The binder covers a surface of loops and helices on a DUF4325 domain-containing protein from Pasteurellaceae. A long loop presents aromatic and charged side chains, the start of one helix offers backbone groups and hydroxyls, and another helix adds leucines and an arginine.

Target sequence: MNTKYINVAKDFSPKAFGRTEEHGPFNGTKFRKEFLEPIWKDYDRIEVDFSDFDASPGSTFLSGAFLMLVTKDNYSYDEVKNKLVILPKDSVFPSSVDLLLERVKPNA

The starting design is a 75-residue minibinder: SPNESKLESSQEQFMFGERIFEQYVLEHPNVTKEELVEYGKRAFKERGYPPERFEKALEMISPLEMRIYGFNPDQ

Modelled complex:
């Protein structure tokens, strides 16, 4: 198992916010396209760490970064759910991403 | 330049608006959309932004994103 670790505030921007360019320059779509999509097939586990923010990037960032892996990039829900590890585990971010992904979970 | 200032102002307003939304619904889990809009417009006016821009900022947040914070925009 090979793991990629990304600290969003340090590696991308401490001012990360929003889903797309309409929200701002350091948005979740930019993060997805520059930090996740290029390496997606190279790693079994991708840790995305939201430590070190003074202000939350917001749910719009999580949507652009993670929900759109399923809705725009057509990765399966199961692959995204199993490969992404949102940190810190004791923050609101893991459950927030889980709630977004639940809305696009395939039905039985 | 005036074009750059206008773009930066819009982005700042969207950031402020989303943060108002997130904070207020966390503090008031049963808030109605009407109450949220009334509060946000007042907060925008106090910040020096046009009050109606809060409604535009809310439009930039999808229903799925709002539900992360326990807010159902359809009710």
């Amino acid at each position: 198992m090979n793991t990629k670790y990304i600290n969003v505030a340090k590696d991308f921007s401490p001012k990360a916010f929003g889903r797309t360019e309409e929200h701002g320059p350091f948005n979740g779509t930019k993060f997805r396209k520059e930090f996740l999509e290029p390496i997606w097939k190279d790693y079994d586990r991708i840790e995305v760490d939201f430590s070190d923010f003074d202000a939350s990037p917001g749910s719009t960032f999580l949507s652009g970064a993670f929900l759109m892996l399923v809705t725009k990039d057509n990765y399966s829900y199961d692959e995204v759910k199993n490969k992404l590890v949102i940190l810190p585990k004791d923050s609101v971010f893991p459950s927030s991403v889980d709630l977004l992904l639940e809305r696009v979970k395939p039905n039985a | 330049s005036p074009n750059e200032s206008k773009l930066e102002s819009s982005q700042e307003q969207f950031m402020f608006g989303e943060r108002i939304f997130e904070q207020y619904v966390l503090e008031h889990p049963n808030v109605t959309k009407e109450e949220l809009v009334e509060y946000g417009k007042r907060a925008f006016k106090e910040r020096g932004y046009p009050p109606e821009r809060f409604e535009k900022a809310l439009e930039m947040i999808s229903p799925l994103e709002m539900r992360i914070y326990g807010f159902n925009p359809d009710q």

All structures and effects on binding are computed predictions, not measurements. Each design is made from and compared with the reference, the best design so far, which is initially the starting one. Mutations are always in the binder.

Design 1 changes glutamate 22 to aspartate and serine 62 to isoleucine. Glu22, in helix 1, hydrogen-bonds to the backbone of target Ser59, while Ser62, in a loop, grazes target Arg19. The design is predicted to bind more weakly and has no reliable pose. Aspartate may be too short for the bond, but either mutation could be responsible.

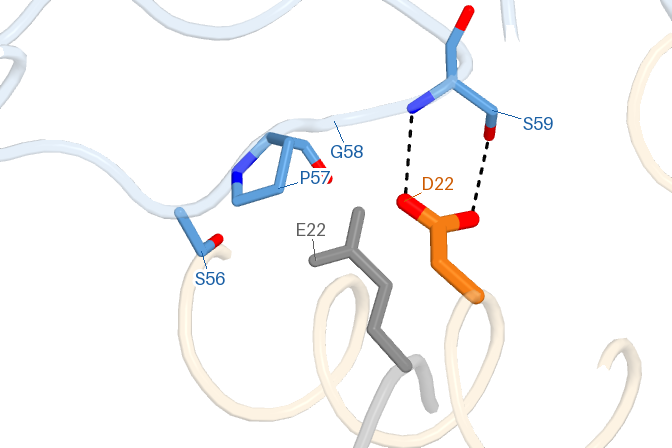
Glutamate 22 to aspartate near target Gly58 and Ser59, with the old side chain gray, the new one orange and target residues blue. In every panel, a dashed line is a polar contact in that particular model; a bond that most other predictions lack is treated as absent in the text.

Design 2 changes phenylalanine 14 to tyrosine, glutamate 22 to leucine and leucine 64 to lysine. Phe14 brushes target Phe17, Glu22 and His23, binder Glu22 bonds to target Ser59, and Leu64, in helix 4, rests against target Arg103. The predicted effect is strongly negative, and the binder's placement is uncertain. Leucine's side chain cannot hydrogen-bond and lysine may repel the arginine, so both are plausible causes.

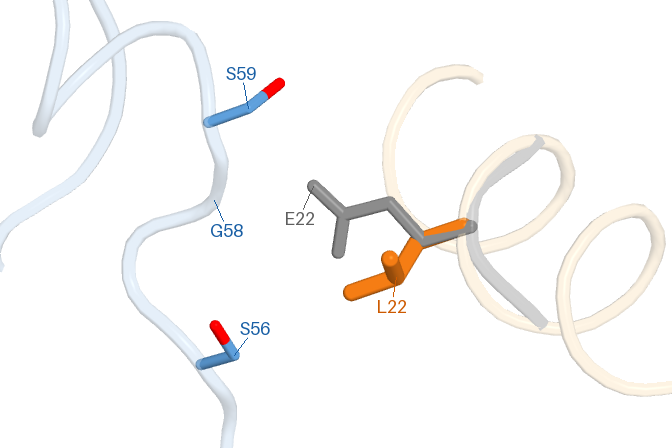
Glutamate 22 to leucine, overlaid on the reference pose near target Ser56, Gly58 and Ser59.

Design 3 changes phenylalanine 14 to arginine, arginine 19 to alanine and isoleucine 68 to valine. Phe14 skims the target's long loop, binder Arg19 lightly meets target Ala55 and Ser56, and Ile68, in helix 4, contacts target Leu100. It is predicted to bind much more weakly, with no dependable pose. Lost hydrophobic surface at 14 or 68 may contribute.

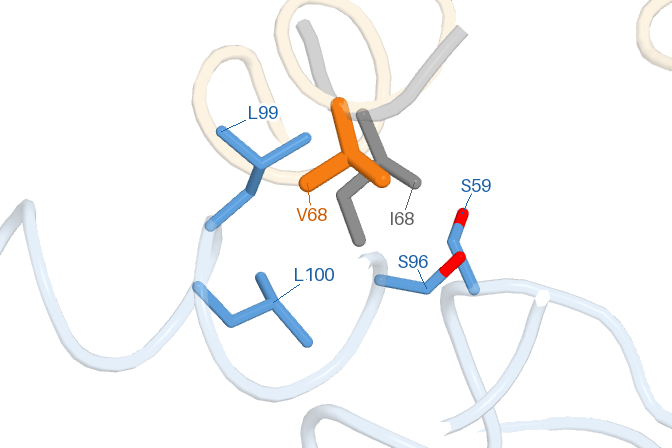
Isoleucine 68 to valine, overlaid on the reference pose near target Leu99 and Leu100.

Design 4 changes glutamate 18 to lysine and methionine 60 to phenylalanine. Glu18, in helix 1, hydrogen-bonds to the backbone of target Ser59 and Thr60 and to the threonine's hydroxyl. Met60, in helix 3, lies against target Glu22 and His23, its backbone bonding to target Arg19 and His23. The predicted effect is strongly negative, leaving no clear pose. Exposed amides at a helix start suit a carboxylate, so lysine is a likely culprit, though it is not tested alone.

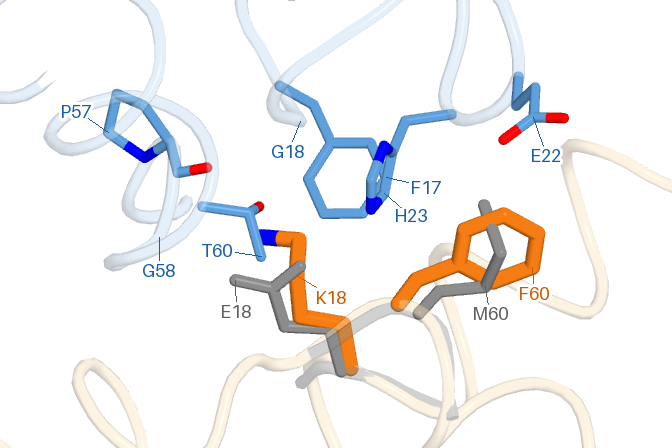
Glutamate 18 to lysine and methionine 60 to phenylalanine, overlaid on the reference pose near target Phe17, His23 and Thr60.

Design 5 changes leucine 64 to isoleucine, at the contact with target Arg103. It is predicted to bind more tightly and becomes the reference, carrying Ile64 forward. Isoleucine meets the same arginine, so the contacts do not explain the gain, although its branching may fit better.

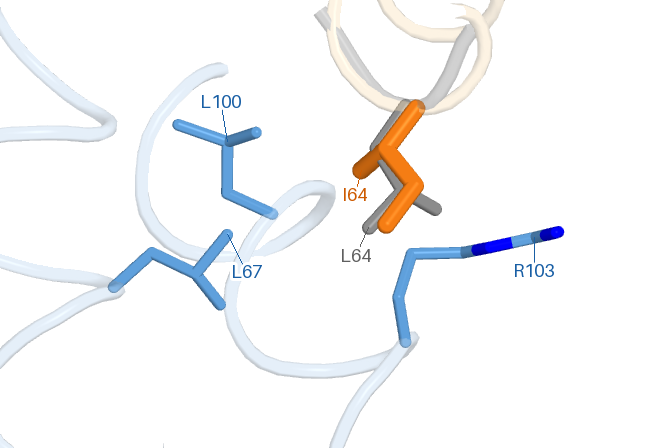
Leucine 64 to isoleucine beside target Leu67, Leu100 and Arg103.

Design 6 changes arginine 19 to glutamate and methionine 60 to tyrosine. The arginine touches target Ala55, and the methionine sits against target Glu22 and His23. The design is predicted to bind much more weakly and cannot be placed reliably. A rigid ring may fit the target loop less well than methionine, but the charge reversal could also matter.

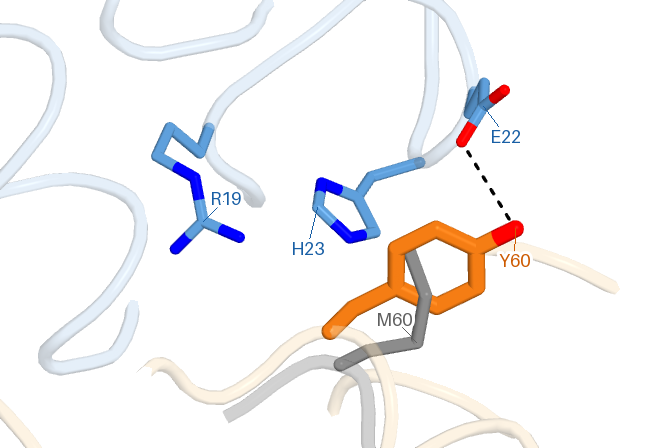
Methionine 60 to tyrosine beside target Arg19, Glu22 and His23.

Design 7 changes only glutamate 22 to leucine, at the hydrogen bond to target Ser59. The predicted effect is strongly negative, with an unresolved pose. This mutation is therefore costly by itself, probably because a nonpolar side chain cannot engage the target backbone.

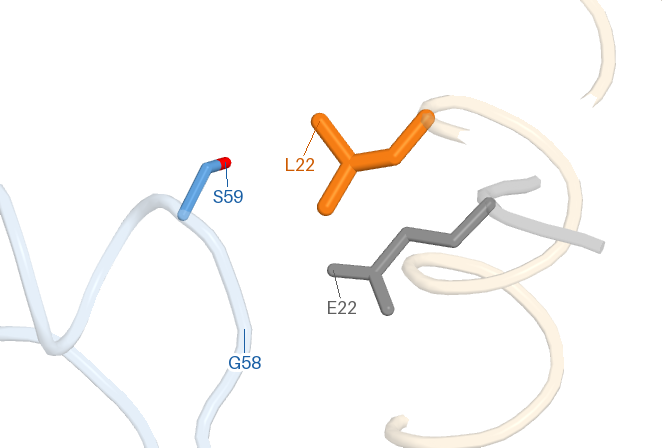
Glutamate 22 to leucine beside target Gly58 and Ser59.

Design 8 changes glutamate 65 to glutamine in helix 4. Glu65 forms a salt bridge with target Arg19 and a hydrogen bond with target Ser63. This design is predicted to bind much more weakly. Gln65 bonds instead to target Ser59 and Thr60, the binder shifts, and Met60 loses its backbone bond to target Arg19. Since the size hardly changes, the charge probably holds the binder in register.

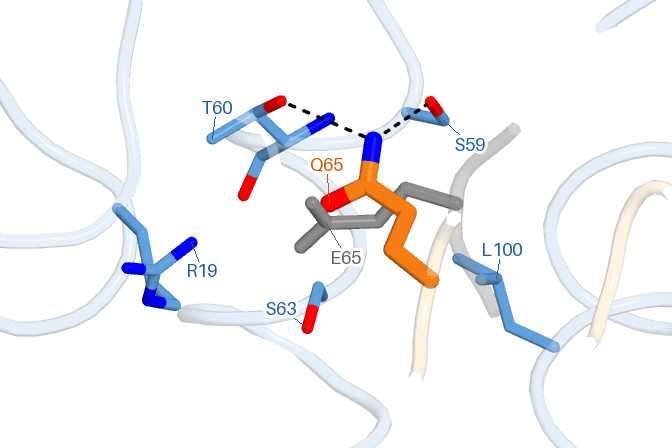
Glutamate 65 to glutamine among target Arg19, Ser59, Thr60 and Ser63.

Design 9 changes glutamine 11 to methionine, glutamate 22 to tyrosine and isoleucine 64 to valine. The old residues contact target Gly24, Ser59 and Arg103, respectively. The predicted effect is strongly negative, and no trustworthy pose emerges. Altered hydrogen bonding on helix 1 and reduced bulk at 64 could each contribute.

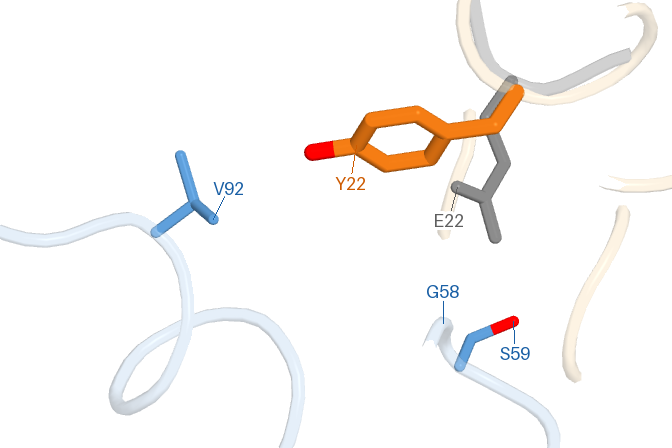
Glutamate 22 to tyrosine, overlaid on the reference pose near target Gly58, Ser59 and Val92.

Design 10 changes methionine 15 to leucine, where helix 1 meets target Phe17. It is predicted to bind much more weakly, and its pose is uncertain. Both residues are hydrophobic, which suggests that leucine's shorter, branched shape is the problem.

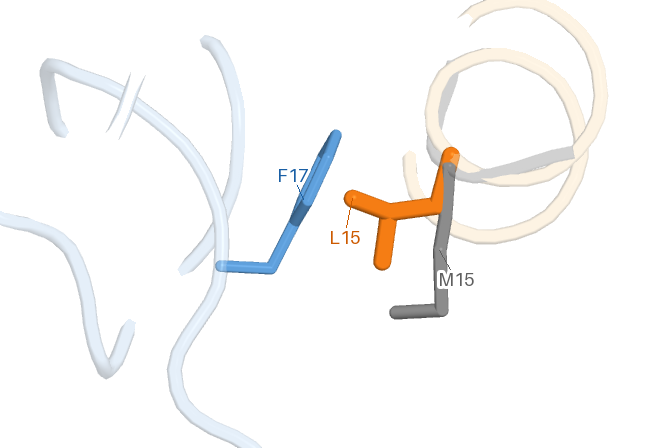
Methionine 15 to leucine, overlaid on the reference pose near target Phe17.

Design 11 changes glutamate 22 to glutamine, methionine 60 to tyrosine and isoleucine 68 to tyrosine. The glutamate bonds to target Ser59, the methionine lies along the target's long loop, and the isoleucine contacts target Leu99 and Leu100. The predicted effect is strongly negative. With no reliable pose, lost charge and crowding by the rings remain equally open explanations.

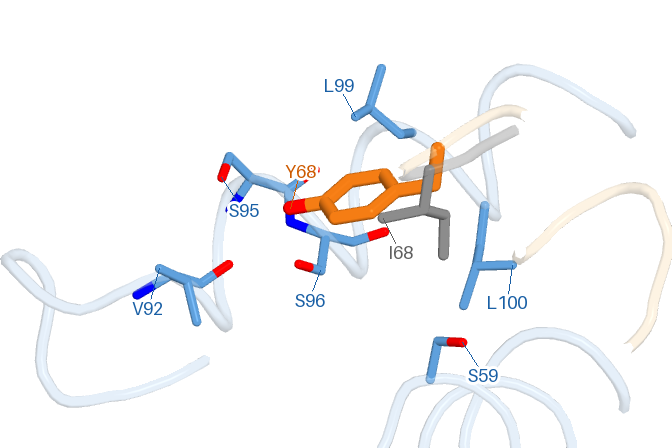
Isoleucine 68 to tyrosine, overlaid on the reference pose near target Ser96, Leu99 and Leu100.

Design 12 changes glutamine 11 to leucine, at the contact with target Gly24. It is predicted to bind more weakly. Leu11 meets target Phe17 instead, and a polar side chain may better suit this loop's exposed backbone.

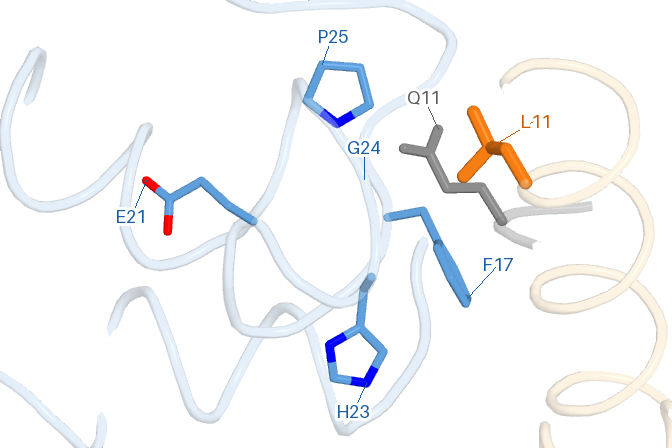
Glutamine 11 to leucine near target Phe17, His23 and Gly24.

Design 13 changes methionine 15 to glutamine, against target Phe17. The predicted effect is positive, and Gln15 joins Ile64 in the reference. Glutamine keeps that contact and hydrogen-bonds to the backbone of target Ser56, while binder Gln11 leaves target Gly24 for target Phe17 and the Lys15 backbone. Unlike leucine, glutamine probably preserves methionine's reach while adding a polar tip.

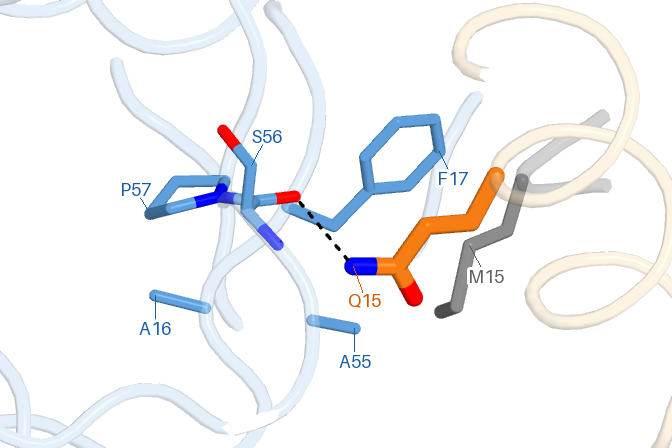
Methionine 15 to glutamine beside target Phe17 and Ser56.

Design 14 changes isoleucine 64 to valine, next to target Arg103. It is predicted to bind much more weakly. Valine still touches the arginine, so the contacts leave the loss unexplained. With isoleucine favored over leucine too, both size and shape seem to matter.

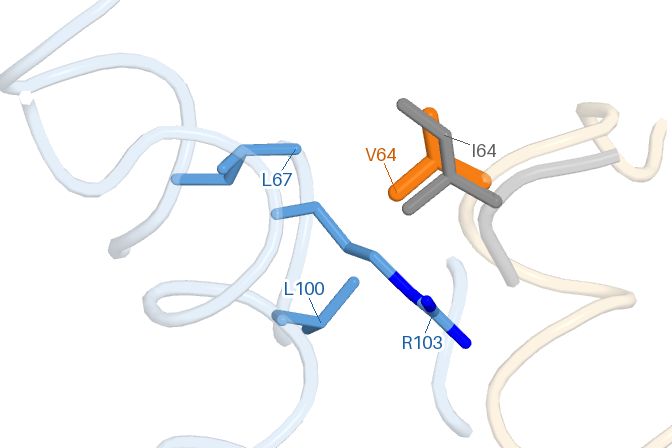
Isoleucine 64 to valine beside target Leu67, Leu100 and Arg103.

Design 15 changes glutamine 15 to asparagine, isoleucine 20 to valine and arginine 67 to glutamate. Gln15 contacts target Phe17 and Ser56, Ile20 has no lasting target partner, and Arg67 sits beside the similarly charged target Arg103. The predicted effect is strongly negative, even though Glu67 forms a salt bridge with that arginine. Asn15 bonds to the backbone of target Ala55 and Ser56 but, like binder Glu18, loses target Phe17. Those losses may outweigh the new bridge.

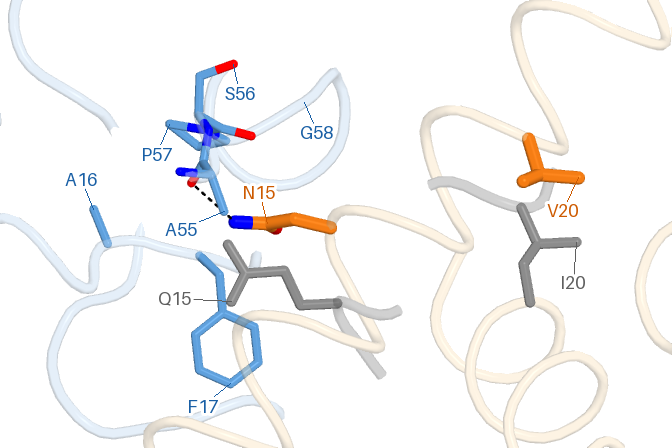
Glutamine 15 to asparagine and isoleucine 20 to valine, with target Phe17, Ala55 and Ser56.

Design 16 changes glutamine 11 to phenylalanine and isoleucine 68 to tyrosine. Gln11 bonds to the backbone of target Lys15 and touches target Phe17, while Ile68 rests on target Leu99 and Leu100. It is predicted to bind much more weakly, without a settled pose. Phenylalanine cannot make that bond, and either ring may be too bulky.

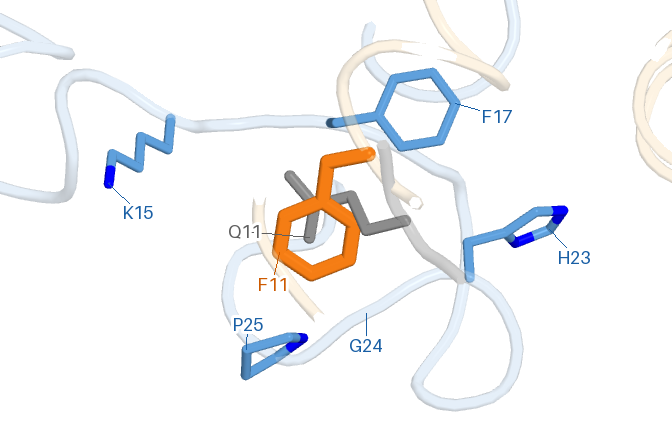
Glutamine 11 to phenylalanine near target Lys15, Phe17 and His23.

Design 17 changes glutamate 34 to lysine in helix 2, and glutamate 55 to valine and glutamate 59 to serine in helix 3. None of these glutamates consistently touches the target. The design is predicted to bind more tightly, and all three mutations enter the reference. The new residues also stay off the interface, but binder Lys56 gains a salt bridge with target Glu22. Removing neighboring acids may free that lysine.

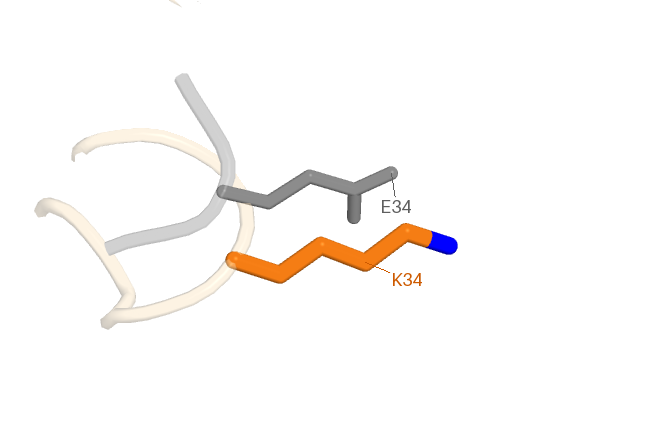
Glutamate 34 to lysine, with no target residue close enough to draw.

Design 18 changes isoleucine 68 to tryptophan, over target Leu99 and Leu100. The predicted effect is strongly negative. Trp68 reaches target Leu67, Leu100 and Arg103, but binder Ile64 loses that arginine and binder Lys56 loses its salt bridge. The large ring appears to make its contacts at the expense of existing ones.

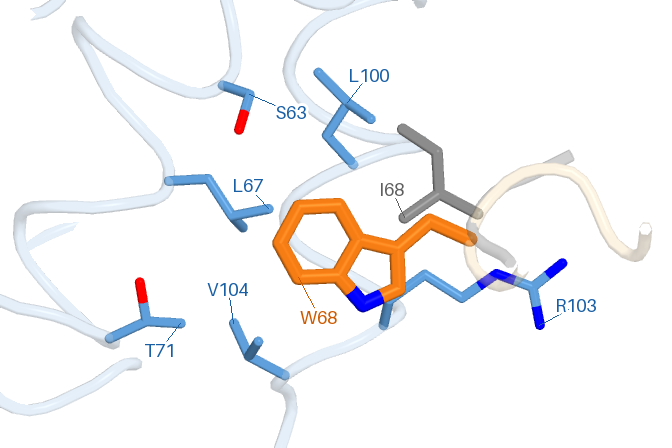
Isoleucine 68 to tryptophan near target Leu67, Leu100 and Arg103, with the old binder overlaid on the new pose.

Design 19 changes serine 9 to glutamate in helix 1 and arginine 53 to glutamate in helix 3. Neither old residue has a persistent target contact. It is predicted to bind more tightly, and both mutations are kept. The glutamates do not engage the target either. Binder Gln11 moves from target Lys15 and Phe17 to target His23, Gly24 and the Glu21 backbone, and Gln15 loses its bond to target Ser56. The benefit is presumably indirect, and the contacts do not establish its cause.

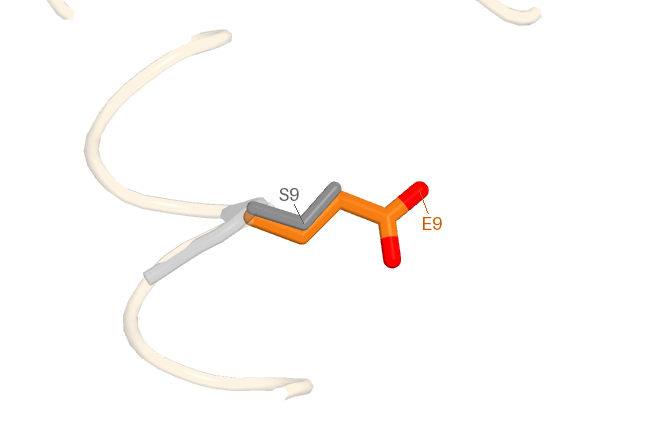
Serine 9 to glutamate, with the old binder overlaid on the new pose and no target residue close enough to draw.

Design 19 is the best overall and is predicted to bind much more tightly than the start. It carries Glu9, Gln15, Lys34, Glu53, Val55, Ser59 and Ile64: SPNESKLEESQEQFQFGERIFEQYVLEHPNVTKKELVEYGKRAFKERGYPPEEFVKALSMISPIEMRIYGFNPDQ

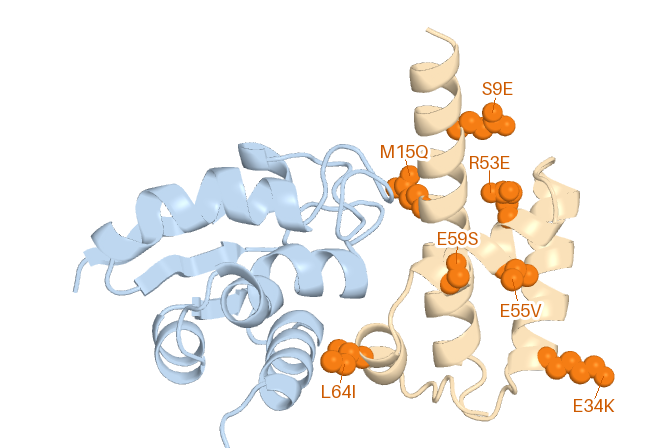
The final complex, with the target pale blue, the binder pale orange and side chains that differ from the start as orange spheres.

The predictions favor two binder carboxylates at the center of the site: Glu18 at target Thr60, and Glu65 linking target Arg19 and Ser63. Even glutamine is a poor substitute at 65, while the evidence at 18 comes from a paired mutation. Binder Glu22 is also worth keeping, since every design replacing it is predicted to bind more weakly, although its backbone bond is not among the final contacts.

Along the target's long loop, the predictions favor long, flexible side chains: glutamine at 11 for the backbone, glutamine at 15 for target Phe17, and methionine at 60 for target Glu22 and His23. Binder Phe14 also lies against this loop. On the helical side they favor isoleucine at 64 against target Arg103 and at 68 against target Leu99 and Leu100, with binder Tyr69 on target Ser59.

They disfavor leucine at 11, 15 or 22, valine at 64 and tryptophan at 68. Aromatic residues at 60 and tyrosine at 68 are suspect, but appear only alongside other mutations. Charge changes outside the interface can improve predicted binding, though no single one can be given the credit.